The target was an RlpA-like double-psi beta-barrel domain-containing protein from Bradymonadales.

Target sequence: MTLAKLVVMAAMYSHYQTAEPIEIPSLDLPPVQEIGLASWYGDGSMHGSVTANGEAFNPQKFTCAHRGLAFDTVVLIVNKATRRRVWCRINDRGPYGMRLADGTWAATTTLEPGAHWRGIIDMSIATANELGTIDRGLANVELRYWSKGSTPVNVAAIERKYH

Starting minibinder sequence: MTEEERIEKKFRKKLKKLFKRLLNGEELTEKEYQVLRMGVRKQPDFVAKYIKEMNEKGIDTEKLFI

Predicted structure:
Amino acid sequence: MTLAKLVVMAAMYSHYQTAEPIEIPSLDLPPVQEIGLASWYGDGSMHGSVTANGEAFNPQKFTCAHRGLAFDTVVLIVNKATRRRVWCRINDRGPYGMRLADGTWAATTTLEPGAHWRGIIDMSIATANELGTIDRGLANVELRYWSKGSTPVNVAAIERKYH
Amino acid sequence: MTEEERIEKKFRKKLKKLFKRLLNGEELTEKEYQVLRMGVRKQPDFVAKYIKEMNEKGIDTEKLFI
């Protein structure tokens, strides 16, 4: 199954766009690739900030930060507590919050011995709002995406439907 | 220098100022903490030395990671 078809289905759930007829081939979700904590960012004054792939940060687009996924990878995020879901496109790096072995916090791009990352993905405000996690700040999630060499991802369709 | 680089340089300067105020024992507003949290997210290697110094001085860092 293609991610583009999942994107079209998810865009219907974003509501209020006049839709072309939706091509709905066989629907399989991408496999679960990671489980962990999702955070969100961009509250307050993100004036003129640039994401890691060079885009102007737009809190109203469905975009996310991930430490290692290729830019423009589309990820399905599933909130494990509520079963709500949202697609986002990777355009940024992080999150980099780290709990050290001695129980203190650090920020770094390099994992230290005995430490662990707190989160696995950092969401735009629009992404977090669709997932229903704004008030809690953190949510336990599944990240689902197709690995390299799977069905092509239609990033433009995601951006059109999830503005 | 591009506009993106100029904005990033201004951001780093603001981060440095706010961290120095924390290290001097000043209290920051919630809006100022939001700036520092963005520094943790976007400039982790730049802010790492300030957070390390806060830890060494026993200054609570938890608000930076929420």
């Amino acid at each position: 199954m293609t991610l583009a078809k999942l994107v079209v289905m998810a865009a219907m759930y974003s509501h209020y766009q006049t839709a072309e007829p939706i091509e709905i081939p066989s629907l399989d979700l991408p496999p679960v690739q990671e489980i962990g904590l999702a955070s969100w960012y961009g509250d307050g004054s993100m004036h003129g900030s640039v994401t890691a792939n060079g885009e102007a940060f737009n809190p109203q687009k469905f975009t996310c930060a991930h430490r290692g996924l290729a830019f423009d990878t589309v990820v399905l995020i599933v909130n494990k507590a509520t079963r709500r879901r949202v697609w986002c496109r990777i355009n940024d790096r992080g999150p980099y919050g780290m709990r050290l072995a001695d129980g203190t916090w650090a920020a770094t791009t390099t994992l230290e011995p005995g430490a662990h990352w707190r989160g696995i993905i950092d969401m735009s405000i629009a992404t977090a709002n669709e997932l229903g996690t704004i008030d809690r700040g953190l949510a336990n999630v599944e990240l689902r995406y197709w690995s390299k060499g799977s069905t092509p991802v239609n990033v433009a369709a995601i951006e059109r439907k999830y503005h | 220098m591009t506009e993106e680089e100029r904005i990033e340089k201004k951001f780093r300067k603001k981060l440095k100022k706010l961290f120095k105020r924390l290290l001097n024992g000043e209290e920051l507003t919630e809006k100022e903490y939001q700036v520092l949290r963005m520094g943790v997210r976007k400039q982790p290697d730049f802010v790492a030395k300030y957070i390390k110094e806060m830890n060494e001085k026993g200054i609570d860092t938890e608000k930076l990671f929420i």

All structures and binding effects described here were computed, not measured.

## Mutant 1

In terms of predicted binding, D45P/E62R/F65L made the binder inferior to the parent, which at this stage was the starting design. Neither could be placed on the target with confidence, so no contacts explained the decline. Proline, which lacks a backbone NH, may have disturbed the binder's third helix, but it arrived with a charge reversal and a lost aromatic ring in the fourth.

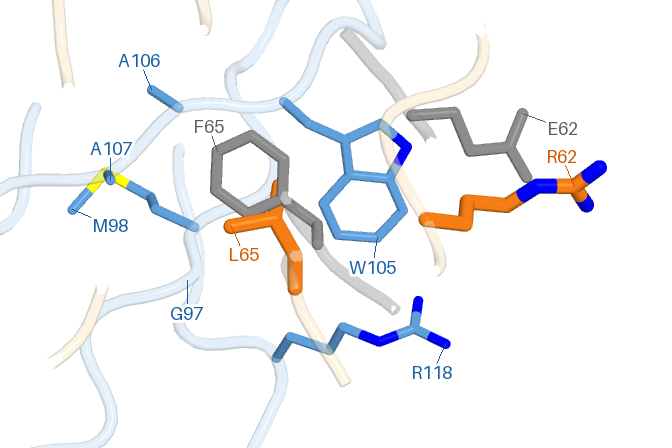
F65L and E62R near target G97, W105, A106 and R118, with old side chains gray, new ones orange and target residues blue. These views use one predicted model apiece and draw its polar contacts as dashes; the discussion ignores those that don't recur across predictions.

## Mutant 2

Relative to the parent, M38S/F65L/I66A gave a poorer predicted binder. Each swap shrank a hydrophobic side chain, one in the second helix and two at the C-terminus. That may have left less surface to bury, though the binding geometry remained uncertain.

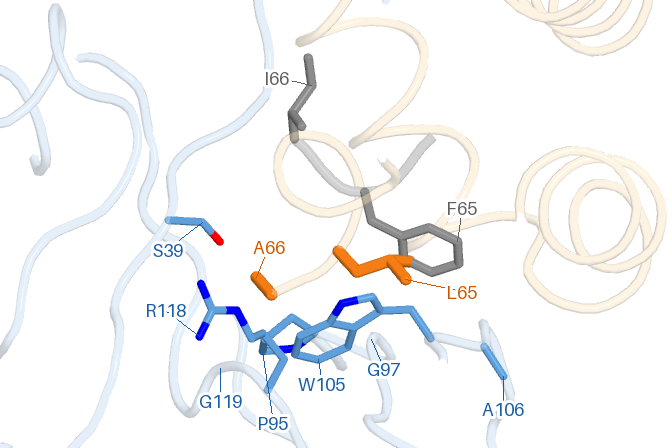
F65L and I66A with target P95, G97, W105 and R118.

## Mutant 3

The computed verdict on T61P was inconsequential. The proline, in the binder's fourth helix, lay against target W105, whereas the threonine had no dependable placement. Proline rings often pair well with aromatic faces, but this contact brought no clear gain, and the parent was kept.

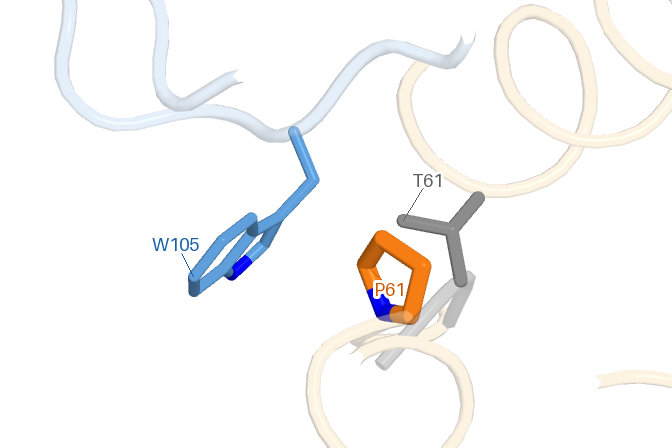
T61P beside target W105.

## Mutant 4

R41K/K42E/D45K yielded a worse binder in the prediction. It replaced a guanidinium group with an amine and reversed two charges where the binder's second helix led into the third. With no reliable pose, no swap could be singled out.

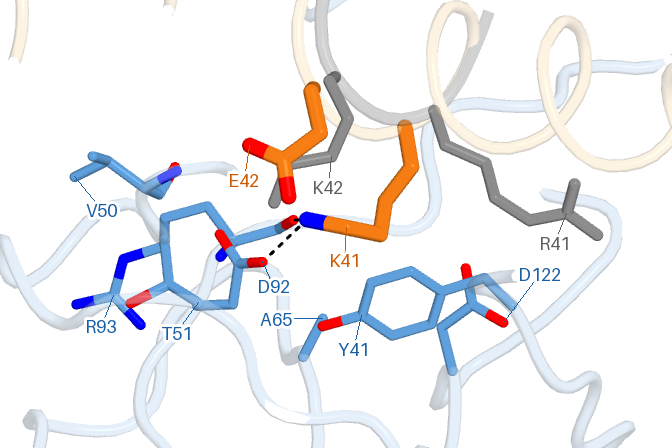
R41K and K42E with target Y41, D92, R93 and D122.

## Mutant 5

Built from the same parent, I7A/V40F/K42M was modelled as the weaker binder. It trimmed a residue in the N-terminal loop and made the second helix more hydrophobic. The added nonpolar bulk did not settle the binder on the target.

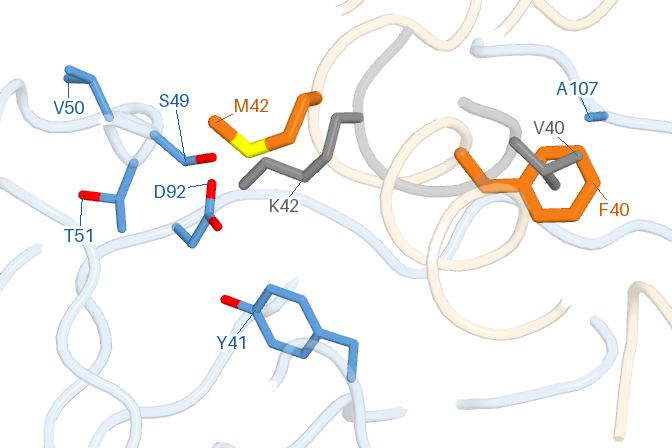
K42M and V40F with target Y41, V50, D92 and A107.

## Mutant 6

With V40T/P44A/A48E, recognition of the target was expected to deteriorate. The second helix gained a hydroxyl, while the third lost a rigid proline and gained an acid. The complex was too uncertain to show which mattered.

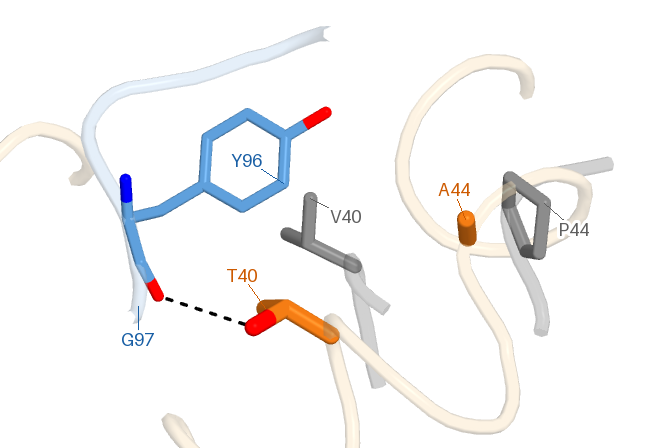
P44A and V40T with target Y96 and G97, the old binder laid onto the new pose.

## Mutant 7

For predicted binding, K42F left the binder inferior to the parent. This lone swap in the second helix traded a flexible, positively charged side chain for an aromatic ring. No trustworthy contacts emerged, but the decline could be assigned to this position.

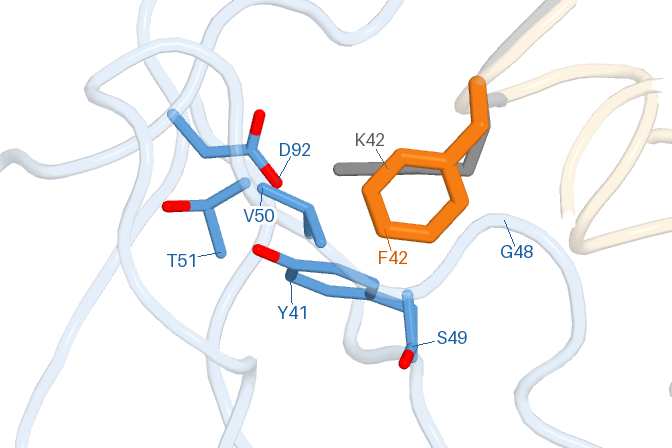
K42F with target Y41, V50, T51 and D92.

## Mutant 8

Compared with the parent, K42V also made a poorer predicted binder, again without a settled pose. Acidic, flexible nonpolar, aromatic and small branched replacements had now all appeared in weaker mutants. Their shared loss of the lysine's amine suggested that this group was useful.

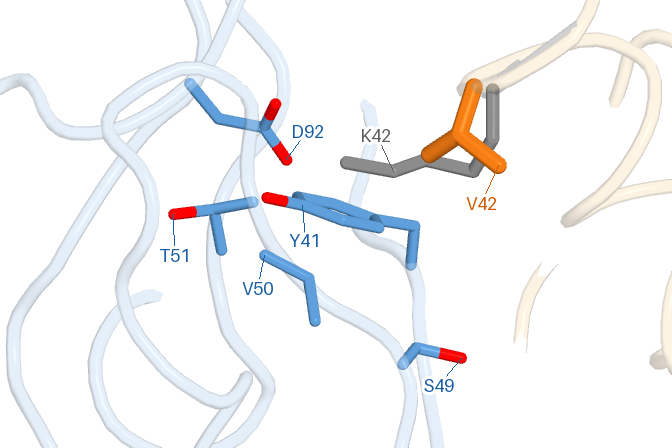
K42V with target Y41, V50, T51 and D92.

## Mutant 9

The prediction judged D45N/V47R/N55G detrimental. All three swaps fell in the binder's third helix, where they removed an acid, replaced a hydrophobic residue with a charged one and introduced glycine. The helix may have been destabilized, but there were no dependable contacts to consult.

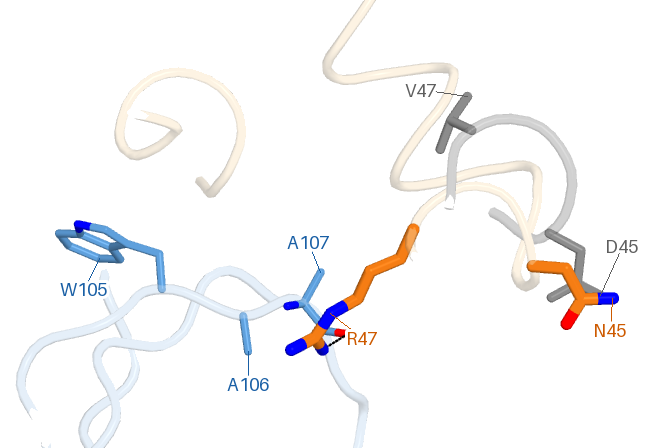
D45N and V47R with target W105, A106 and A107, the old binder laid onto the new pose.

## Mutant 10

N55H gave a worse computed binder. A small amide in the third helix became a bulkier imidazole ring. The binder still lacked a well-defined placement, and the cause remained unclear.

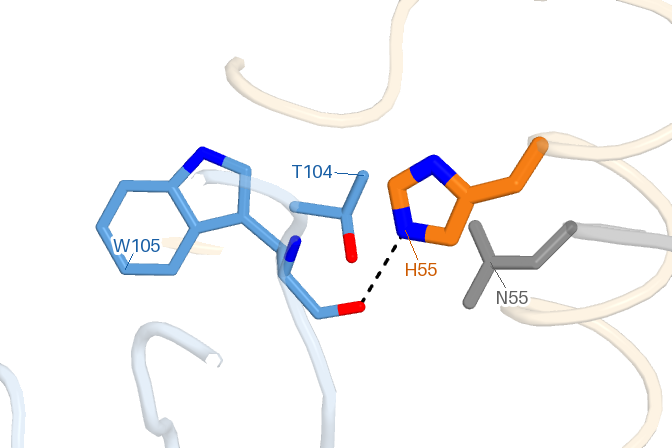
N55H beside target T104 and W105.

## Mutant 11

V47A/T61R/F65L, also made from the starting design, came out weaker in the prediction. It reduced two hydrophobic side chains and added a positive charge to the fourth helix, without yielding a reliable pose. Every mutant containing F65L had declined, although that swap was never tested alone.

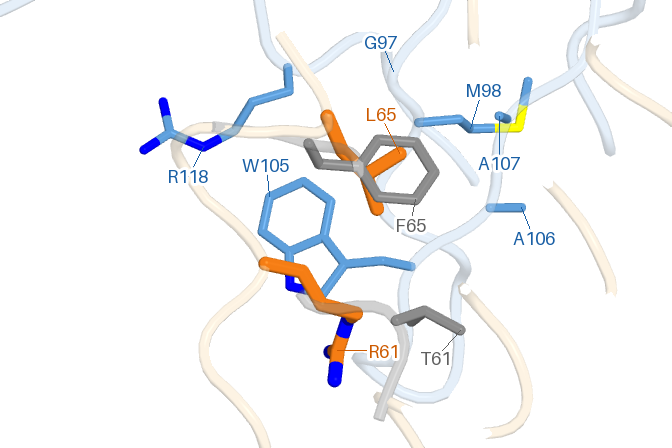
F65L and T61R with target G97, W105, A106 and R118.

## Mutant 12

With F11L, recognition was predicted to improve, and this mutant became the parent. The binder now took a definable position on the target, yet L11, in its first helix, made no persistent contact there. Direct contacts therefore did not explain the gain. The smaller side chain may have altered the binder's own packing.

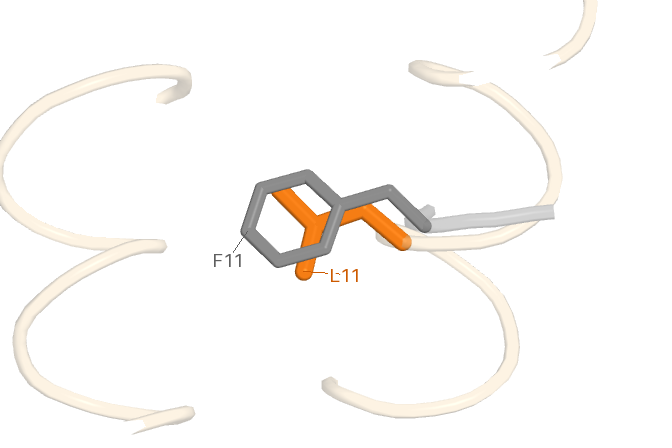
F11L, with no target residue close enough to be drawn.

## Mutant 13

As a predicted binder, M38L/D45A/E62D was inferior to the new parent. In that parent, binder M38 had rested on target M46, binder D45 had hydrogen-bonded to the side chain and backbone of target T109, and binder E62 had grazed target R99 and W105. The mutant lost its defined pose. Alanine could not have made the aspartate's bonds, but the branched leucine or the shortened acid might equally have been responsible.

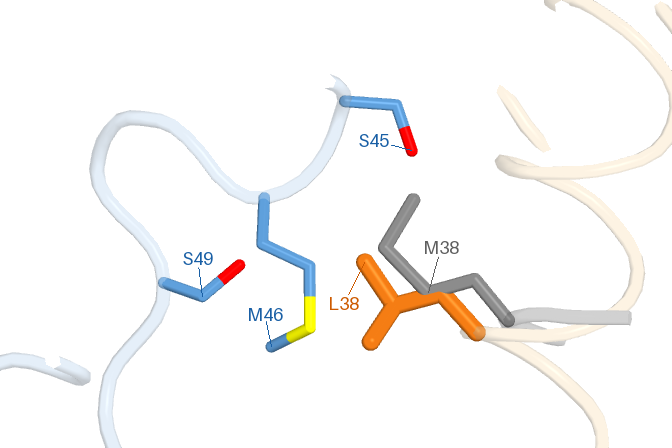
M38L with target S45, M46 and S49.

## Mutant 14

Relative to the parent, E8P/M38Q/N55K made a better predicted binder, and all three swaps were carried forward. Binder P8 settled against target loop residues G48 and S49, where the glutamate had made no lasting contact. Binder Q38 exchanged the methionine's packing on target M46 for packing on Y41 and hydrogen bonds to D43, S45 and the backbone of G42. An amide, both donor and acceptor, plausibly suited this polar patch. Binder K55 kept the asparagine's hydrogen bond to the backbone of target W105 but lost its packing on T104.

The pose also shifted. Binder R6 gained a backbone-to-backbone hydrogen bond with target V50 and packed against V50 and A52. Meanwhile, binder R41 lost its packing on target Y41, binder K42 left target M46, and binder D45 lost its bond to the backbone of target T109. No single swap could be credited with the net gain.

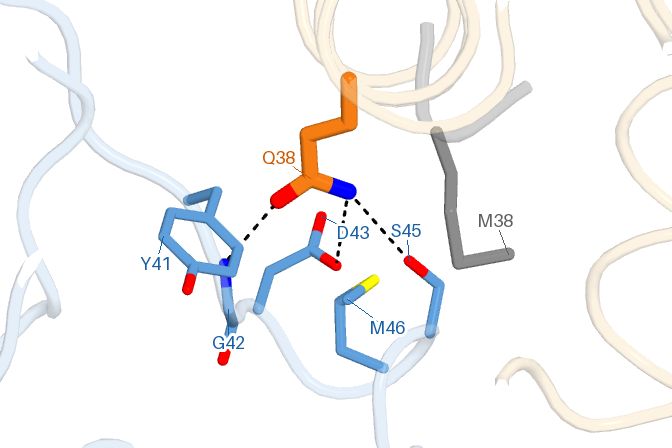
M38Q with target Y41, G42, D43, S45 and M46.

## Mutant 15

The computed verdict on Q38I/T61I/F65R was severely detrimental, and the pose became uncertain. Isoleucine could not reproduce the side-chain hydrogen bonds of binder Q38. Binder F65 had lain against target G97, W105 and A106, with a backbone hydrogen bond to R118, and a charged arginine probably suited that largely nonpolar surface less well. Binder T61 had only brushed target W105, so its replacement had less to disrupt directly.

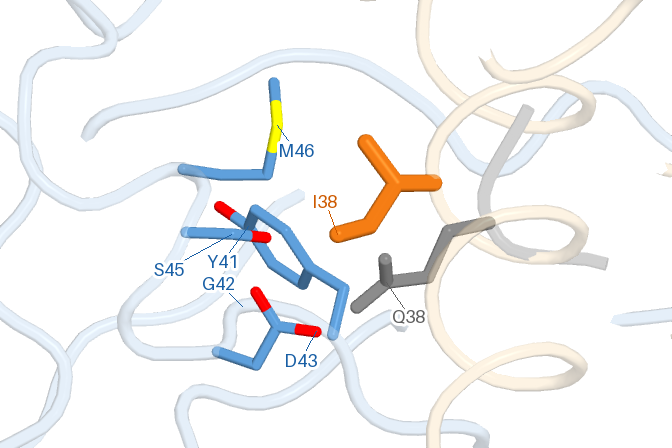
Q38I with target Y41, G42, D43, S45 and M46.

## Mutant 16

R6L/Q38M/K42R produced a far worse predicted binder with no reliable placement. It removed the Q38 amide and altered binder R6, which had held target V50 and A52. In the parent, binder K42 had packed on target Y41, formed a salt bridge with D92 and hydrogen-bonded to the backbone of R93. Those contacts offered a reason for the earlier declines at position 42. Arginine kept the charge but might have fitted poorly, though its effect was not isolated.

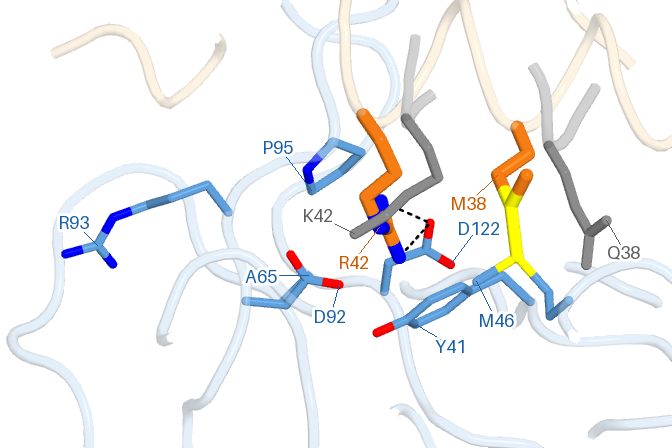
K42R and Q38M with target Y41, M46, D92 and R93.

## Mutant 17

Built from the same parent, R6G was modelled as much the weaker binder. Glycine only skimmed target S49 and V50, losing both the arginine's packing on V50 and A52 and its backbone bond to V50. Although glycine could in principle make that bond, the long side chain apparently helped hold the binder's loop in position for it.

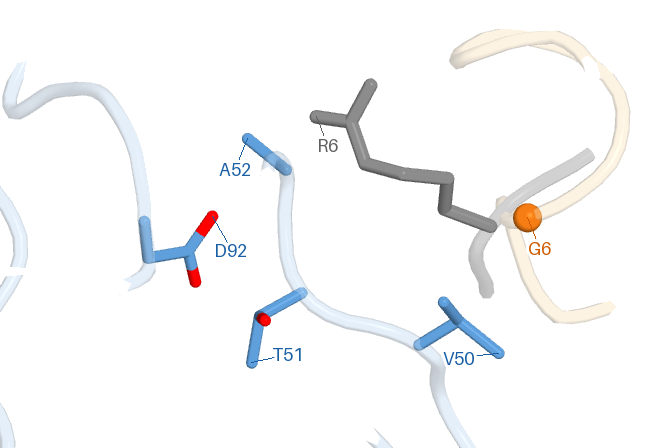
R6G with target V50, T51, A52 and D92.

## Mutant 18

With Q38N, predicted recognition deteriorated sharply and the pose was lost. Asparagine retained the amide but was one methylene shorter. It probably could not span the distance from the binder's second helix to target G42, D43 and S45, suggesting that reach mattered as well as polarity.

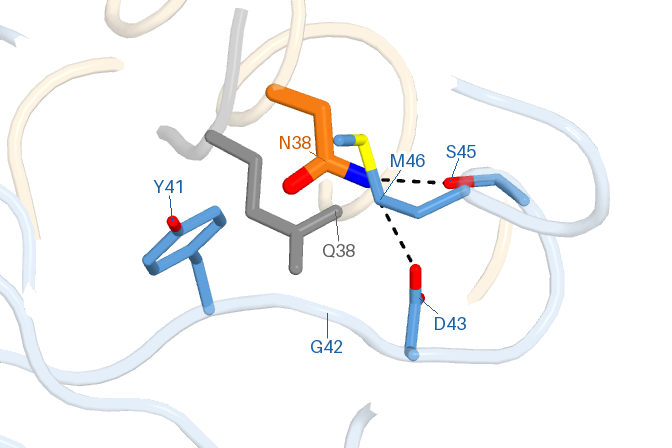
Q38N with target Y41, G42, D43, S45 and M46.

## Mutant 19

In terms of predicted binding, Q43Y made the binder far superior to the parent, and it was retained. The glutamine, in the loop between the binder's second and third helices, had made no sustained contact. The tyrosine packed against target M46. Aromatic rings associate favorably with methionine, and covering this side chain plausibly added a nonpolar anchor beside the polar contacts of binder Q38.

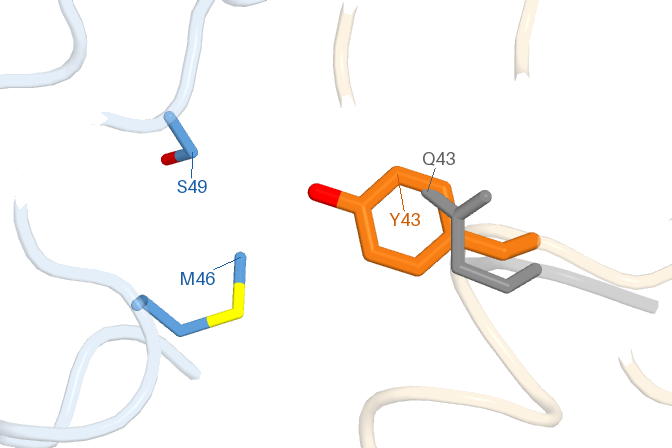
Q43Y with target M46 and S49.

## What the predictions favored

The best design carried E8P/F11L/M38Q/Q43Y/N55K. It was predicted to bind far better than the start, with a confidently modelled interface.

Final sequence: MTEEERIPKKLRKKLKKLFKRLLNGEELTEKEYQVLRQGVRKYPDFVAKYIKEMKEKGIDTEKLFI

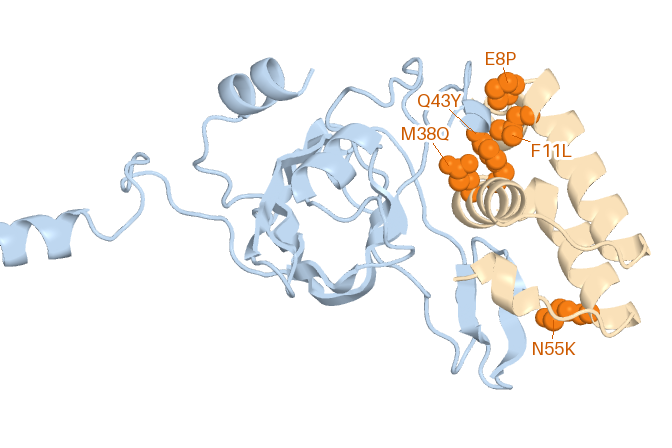
The final complex, with the target pale blue, the binder pale orange and side chains differing from the start as orange spheres.

The predictions favored a polar center with nonpolar contacts around it. Single swaps gave the clearest support to four binder positions. Position 38 called for glutamine, long enough to hydrogen-bond with target G42, D43 and S45, and position 43 for an aromatic ring on target M46. Position 42 favored lysine, paired with target D92. Position 6 favored arginine, which lay along target V50, T51 and A52 and, in the final model, also formed a salt bridge with D92. Leucine was preferred to phenylalanine at position 11 and ultimately touched target S45.

Other contacts were less directly tested. Binder R41 formed a salt bridge with target D122 and hydrogen bonds with S39, W40 and Y96. Binder P8 rested on target G48 and S49, and binder P44 on Y96, A107 and T108. Binder K55, E62 and F65 gathered around target W105, contributing hydrogen bonding, side-chain packing and an aromatic ring, respectively.

The models argued against shortening Q38 or making it hydrophobic, removing the charge of K42, and stripping the side chain from R6. More tentatively, since it was only changed alongside other residues, they also disfavored replacing the ring of F65.